# A nanobody against KWG Leptospira from Moraxella

Target sequence: MKIRISLNGEWRQLKKDGKYGVINKTGKVLIPFEYDSYLFPIAKGIFMIEVNGKYGAISDDGRVLIPIQYDFISEFYHDVAKVELNGETFYIDKQGNRLP

Starting nanobody (VHH) sequence: QVQLVETGGGLVQAGGSLRLSCVASGGTFSSLKMGWFRQAPGKERDFVAGIIIKYDYAYYQDSVKGRFTISRDNAKNTVYLQMNSLKPEDTAVYYCKATSRSSSFESGEGAVWGRGTLVTVSS

Here is the predicted structure of the unmutated complex.
Amino acid sequence: MKIRISLNGEWRQLKKDGKYGVINKTGKVLIPFEYDSYLFPIAKGIFMIEVNGKYGAISDDGRVLIPIQYDFISEFYHDVAKVELNGETFYIDKQGNRLP
Amino acid sequence: QVQLVETGGGLVQAGGSLRLSCVASGGTFSSLKMGWFRQAPGKERDFVAGIIIKYDYAYYQDSVKGRFTISRDNAKNTVYLQMNSLKPEDTAVYYCKATSRSSSFESGEGAVWGRGTLVTVSS
């Protein structure tokens, strides 16, 4: 079983039965064990999810914040992330709304 | 077909630095996701850092973030891993990996691997 621990120790990422999930330091499941790829943190409490080369984002309360549809998603910087969809590059907020 | 050749491994004291290189040949460099995995004795191969070549977008495992920097040189079809503030826990064989942008990078299937380069960090 492969374990990755956050820098501040507040969460751990485990692979269980071939699926990645996230627990907090007391063992409470924050993100269900449903993902084939490592869930990269891209903002506080927000993890990148990747399925078959498409990207989205999930909250540490288990909710998908940004649908798995983008060809690329960056980390959030000042609450803004860069994305690519069908060859077009633009910016979104943490709720997935396209920004000007 | 893409081929990968790693260089730059070696023995270094804790606190030291090394730079690994991975040269990709035989494909379209800008269309790749590339990166580094490592395997310590008795452990599974584990993700270290990745880069989406087209965007020069890097991402890292938490344990190396701030210490390691992945980068690319499009003219040389090369990805680098600059490893600073090395710890004995970083001791491993480091493998370069490449896959298409449409494939999952970390899941380990359908990708091209280099032969690996040994990094040993002594205390």

Residues are numbered sequentially along each chain, without an antibody numbering scheme. The target site spanned strands and loops, where the nonpolar surfaces of Y38, F40, M48 and F72 lay among the acidic D36, E50, E75 and E84. All structures and binding changes described here were computed, not measured. The starting nanobody, which had no reliably predicted pose, served as the first template, meaning the best design so far, from which each variant was made.

## The CDR2 and CDR3 loops

The combination of Y57→F in CDR2 with S103→E and S104→E in CDR3 merited a look because it impaired predicted binding. Neither variant nor template had a dependable pose, so contacts could not explain the result.

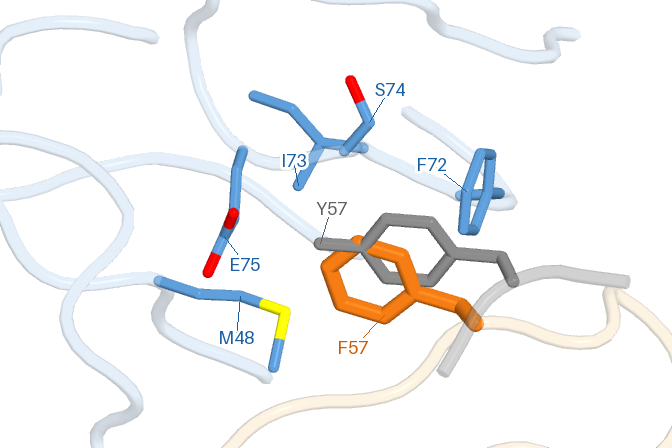
Binder edit Y57→F near target F72, S74 and E75, with the old side chain gray, the new one orange and target residues blue. The close-ups each come from a single predicted structure, whose polar contacts are dashed; the discussion ignores those that don't recur across predictions.

Introduced into the starting binder, S104→N and E106→V were a predicted improvement and gave the new template. A defined pose emerged: binder N104 lay against target E50 and V51 and hydrogen-bonded to the backbone of N52 and G53, while binder V106 met target Y38 and F40. An amide suits exposed backbone, and valine suits aromatic rings better than a carboxylate does, although neither edit was tested alone.

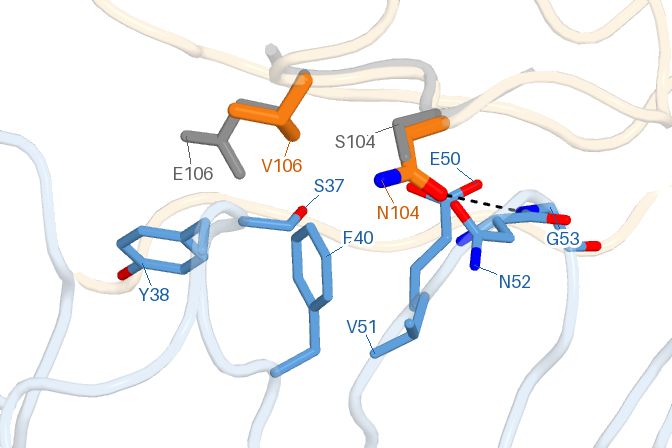
Binder edits S104→N and E106→V with target Y38, F40, E50, N52 and G53.

With F105→P and S107→A, expected binding went down. In the template, the backbone of F105 hydrogen-bonded to target E50, and S107 bonded to the backbone of target D36. Proline lacks a backbone NH and alanine a hydroxyl, so either might explain why the variant lost its defined pose.

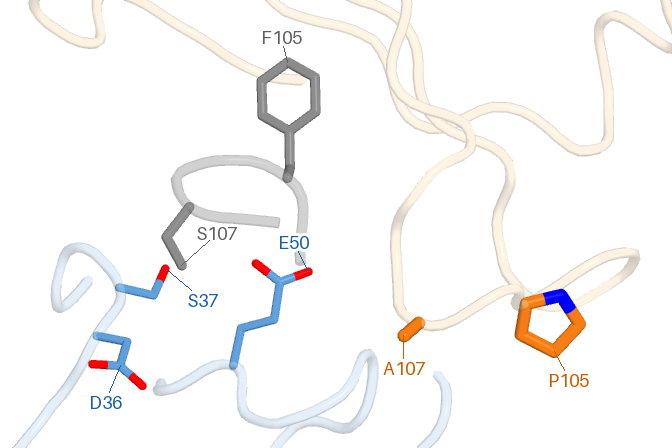
Binder edits F105→P and S107→A, laid onto the template's pose, with target D36, S37 and E50.

## Around target E50 and D36

The model estimated that K33→Y, in CDR1, greatly diminished binding. The lysine had formed a salt bridge with target E50 and both touched and hydrogen-bonded to target Y55. A neutral, bulky ring probably fitted this polar spot poorly, and the variant could not be placed reliably.

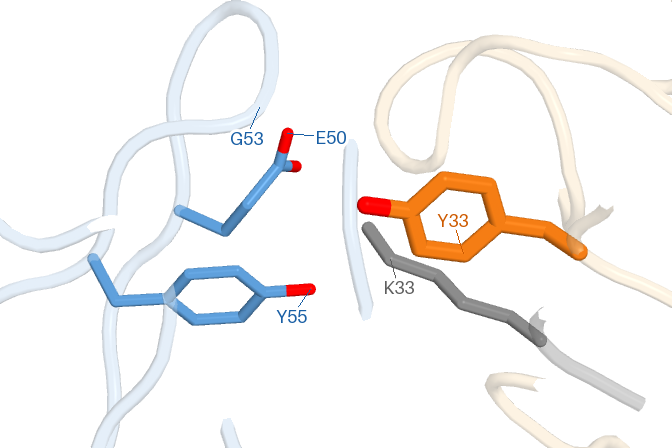
Binder edit K33→Y with target E50, G53 and Y55.

S107→R deserved attention because it weakened computed binding. The serine had nestled against target D36 and bonded to its backbone, whereas arginine left the pose uncertain. Despite the acid nearby, this CDR3 position may have had too little room for a long side chain.

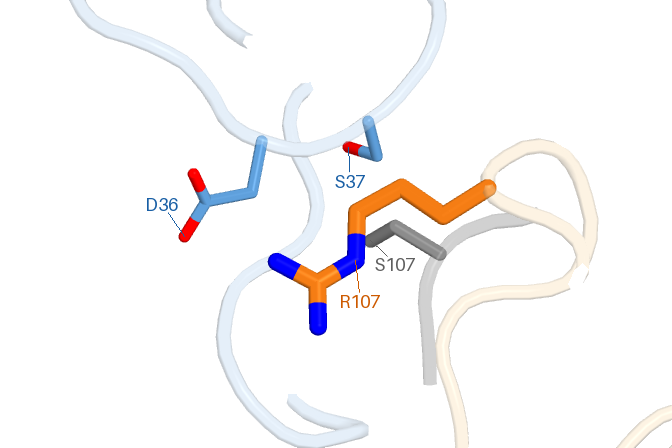
Binder edit S107→R with target D36 and S37.

Made together in CDR3, S103→D, N104→S and F105→H were a setback for predicted binding, and no clear pose remained. Binder S103 had only grazed target E50 and G53, but an aspartate there might repel E50. The variant also gave up the amide at 104 and altered the residue whose backbone held E50, so the cause could not be isolated.

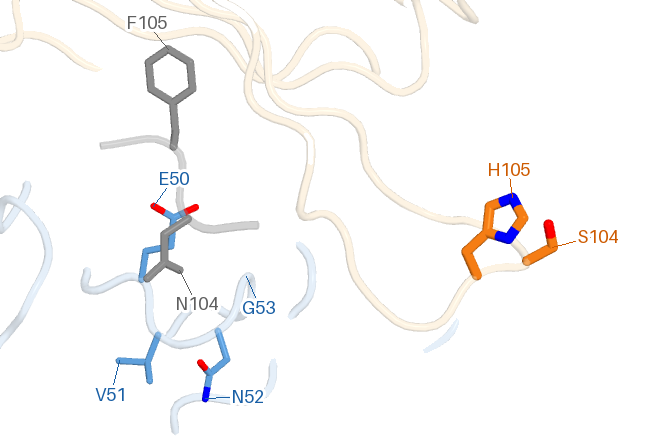
Binder edits N104→S and F105→H, laid onto the template's pose, with target E50, V51, N52 and G53.

## The aromatic surfaces and their polar edges

With V106→W, modelled binding went up, and the edit joined the template. Valine had reached only target Y38 and F40. Tryptophan kept both, spread onto D36, S37 and E50, and hydrogen-bonded to the last two. Its broad ring and polar NH plausibly suited this boundary between aromatic and polar surface. Elsewhere, the backbone of binder E44 gained a bond to target K2, while contacts with target Y55 and V51 were lost by binder I52 and N104, respectively.

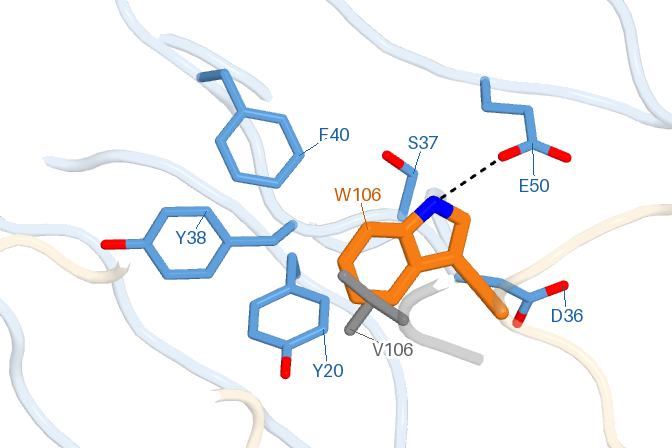
Binder edit V106→W with target D36, S37, Y38, F40 and E50.

The model estimated that I52→D, in CDR2, strongly boosted binding, and it too was carried forward. Both residues rested against target F72, so the direct contact did not explain the gain. Binder Y57 acquired a hydrogen bond to target E75, although the E44 bond and a salt bridge from binder R101 to target E84 disappeared. Aspartate may have acted indirectly, by changing how CDR2 sat.

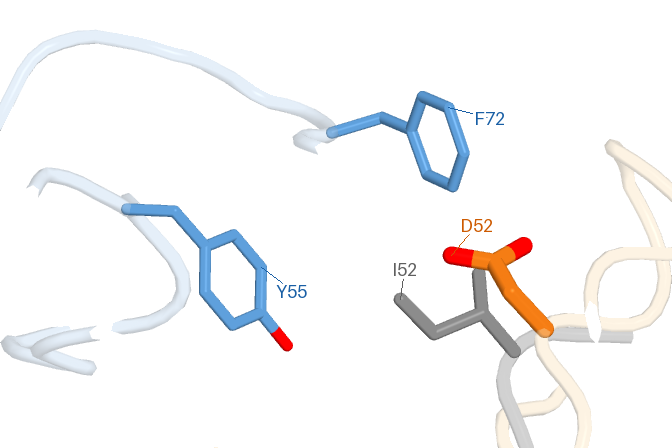
Binder edit I52→D with target Y55 and F72.

The binder edits Y55→W and F105→Y were worth examining because they severely impaired predicted binding. W55 kept the tyrosine's contacts with target F72 and E84 and added K82 and T89, while Y105 newly leaned on target E50 and G53. However, binder K33 lost its salt bridge to target E50, D52 left target F72, and R45 lost a backbone bond to target K2. The larger side chains may have shifted the binder, at a cost that new contacts did not repay.

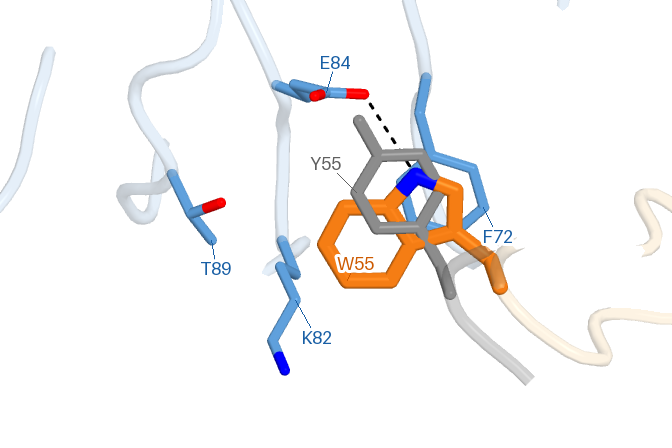
Binder edit Y55→W with target F72, K82, E84 and T89.

Introduced alone, W106→E was a large setback for computed binding. In this template, tryptophan covered target Y38, F40, M48 and E50. Glutamate instead touched target S37 and bonded to Y20 and the Y38 backbone, while binder Y57, Y59 and N104 lost existing hydrogen bonds. Removing the nonpolar cover and bringing a negative charge near target E50 probably both hurt.

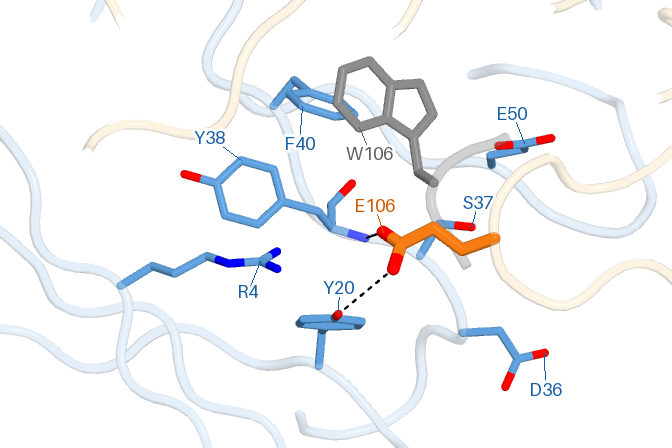
Binder edit W106→E with target Y20, S37, Y38, F40 and E50.

With binder Y55→H, expected binding fell sharply. Like tyrosine, histidine lay against target F72 and E84 and hydrogen-bonded to E84, so its own contacts offered no explanation. The visible losses lay elsewhere: binder D52 parted from target F72, and W106 from target F40.

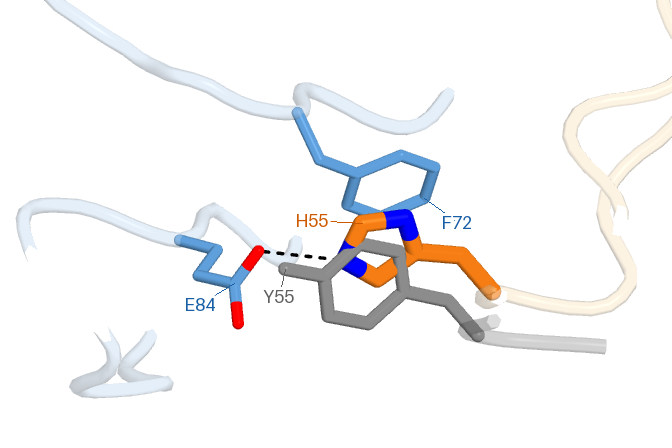
Binder edit Y55→H with target F72 and E84.

By the model's estimate, Y59→W in CDR2 diminished binding. Tyrosine had rested on target F40 and M48 and bonded to the backbone of I73. Tryptophan kept F40 but exchanged the others for F72 and E75. The tyrosine's fit and hydroxyl seemed to matter more than extra ring area, even though the R101 salt bridge returned.

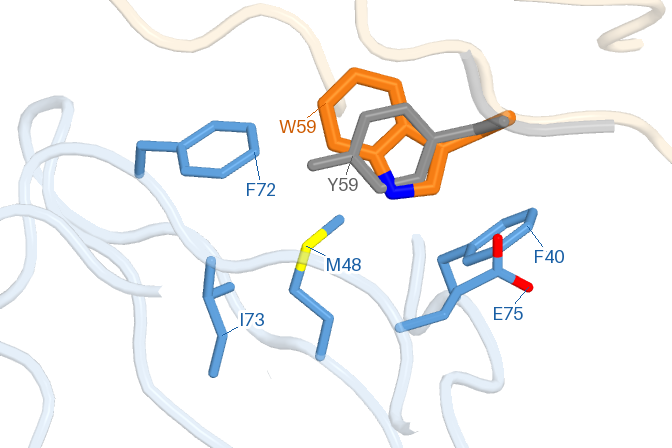
Binder edit Y59→W with target F40, M48, F72, I73 and E75.

## Target E75, E84 and the CDR3 rim

Y57→F, N104→R and S107→A merited a look because together they greatly impaired predicted binding. F57 stayed against target F72, S74 and E75 but lost the hydrogen bonds to E75. R104 traded bonds to the target's N52 and G53 backbone for a salt bridge with D36, and A107 let go of target S37. Backbone bonds from binder F105 and W106 also vanished, as did the K33 salt bridge, suggesting a broad disturbance.

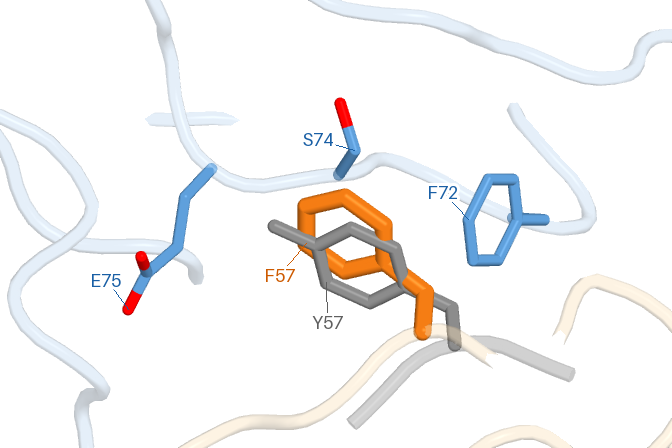
Binder edit Y57→F with target F72, S74 and E75.

Introduced into the binder together, Y55→H, S102→Y and S107→G were a predicted improvement and became the template. H55 retained the contacts with target F72 and E84, and Y102, like serine, only brushed target N52 and G53. G107 skimmed the target where serine had pressed on S37, and the K33 salt bridge was lost. These contacts did not account for the gain. Because Y55→H alone had fared badly, one or both CDR3 edits evidently offset or altered its effect, perhaps through loop shape.

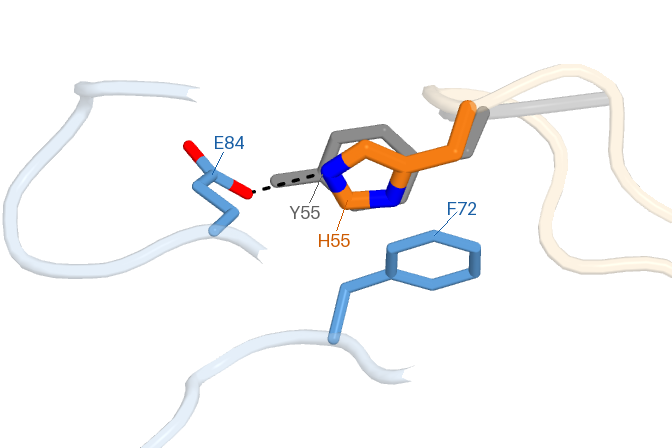
Binder edit Y55→H beside target F72 and E84.

With Y57→F and F105→Y, modelled binding dropped steeply. F57 again lacked the tyrosine's bonds to the side chain and backbone of target E75. Y105 kept its backbone bond to target E50 and added contact with target E50 and Y55. The missing hydroxyl at 57 was a plausible cause, but neither edit was ever tested alone.

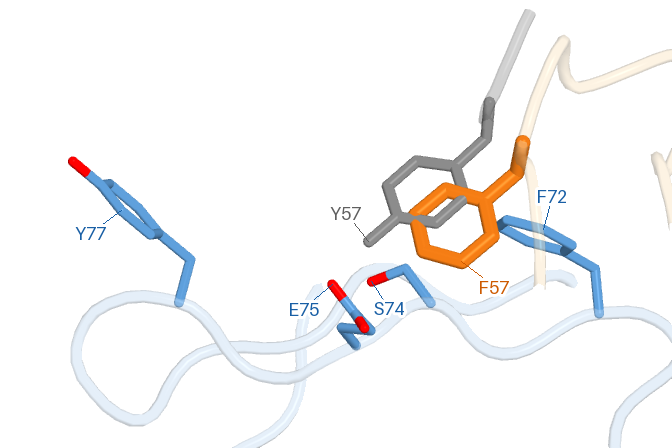
Binder edit Y57→F with target F72, S74, E75 and Y77.

The model estimated that H55→R with R101→Y reduced binding. R55 stayed on target F72, formed a salt bridge with E84 and bonded to the D71 backbone. Y101, however, gave up the arginine's bridge to E84 without finding a lasting partner, and binder D52 left F72. Moving the positive charge from CDR3 to CDR2 apparently did not make up for these losses.

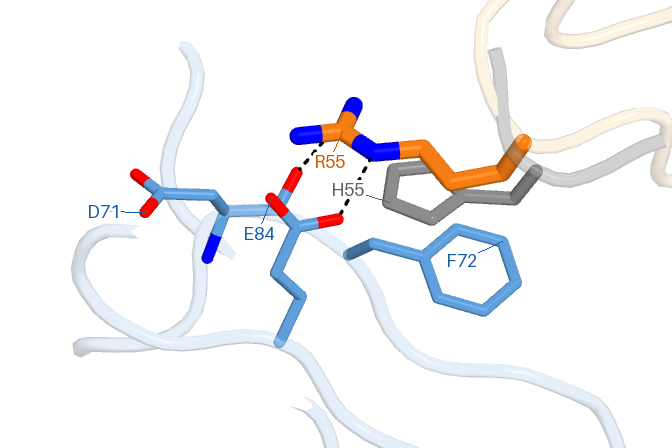
Binder edit H55→R with target D71, F72 and E84.

## The interface as a whole

The best design carried I52→D, Y55→H, S102→Y, S104→N, E106→W (by way of valine) and S107→G. It had a confidently modelled interface and far better predicted binding than the start.

Final sequence: QVQLVETGGGLVQAGGSLRLSCVASGGTFSSLKMGWFRQAPGKERDFVAGIDIKHDYAYYQDSVKGRFTISRDNAKNTVYLQMNSLKPEDTAVYYCKATSRYSNFWGGEGAVWGRGTLVTVSS

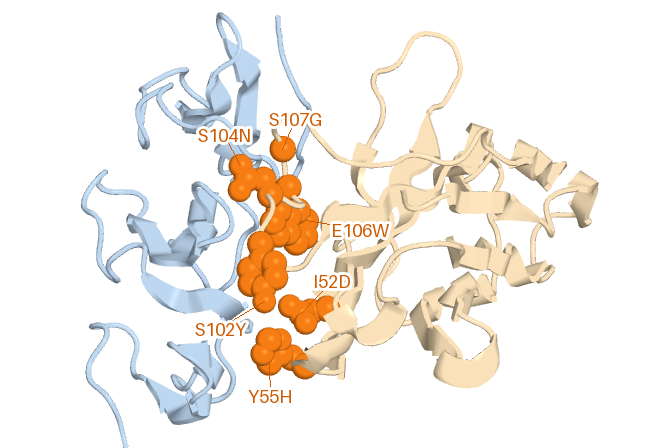
The final complex, with the target pale blue, the binder pale orange and side chains that differ from the start as orange spheres.

In CDR3, the predictions favored tryptophan at binder position 106 over target Y38, F40 and M48, asparagine at 104 against the target's N52 and G53 backbone, a backbone at 105 free to bond to target E50, and a small residue at 107. In CDR2, they favored aspartate at 52 and tyrosines at 57 and 59, which combined packing with hydrogen bonds to target E75 and I73. Histidine at 55 was favored only alongside Y102 and G107. Complementary charges completed the interface, with binder K54 and R101 meeting target E84, K65 meeting target E75, and D46 meeting target R4.

The predictions disfavored glutamate at binder position 106, tyrosine in place of K33, arginine at 107 and tryptophan at 59, as well as every tested combination that replaced Y57 or F105. A larger ring or a new salt bridge was generally a poor trade when it displaced the central packing or backbone hydrogen bonds.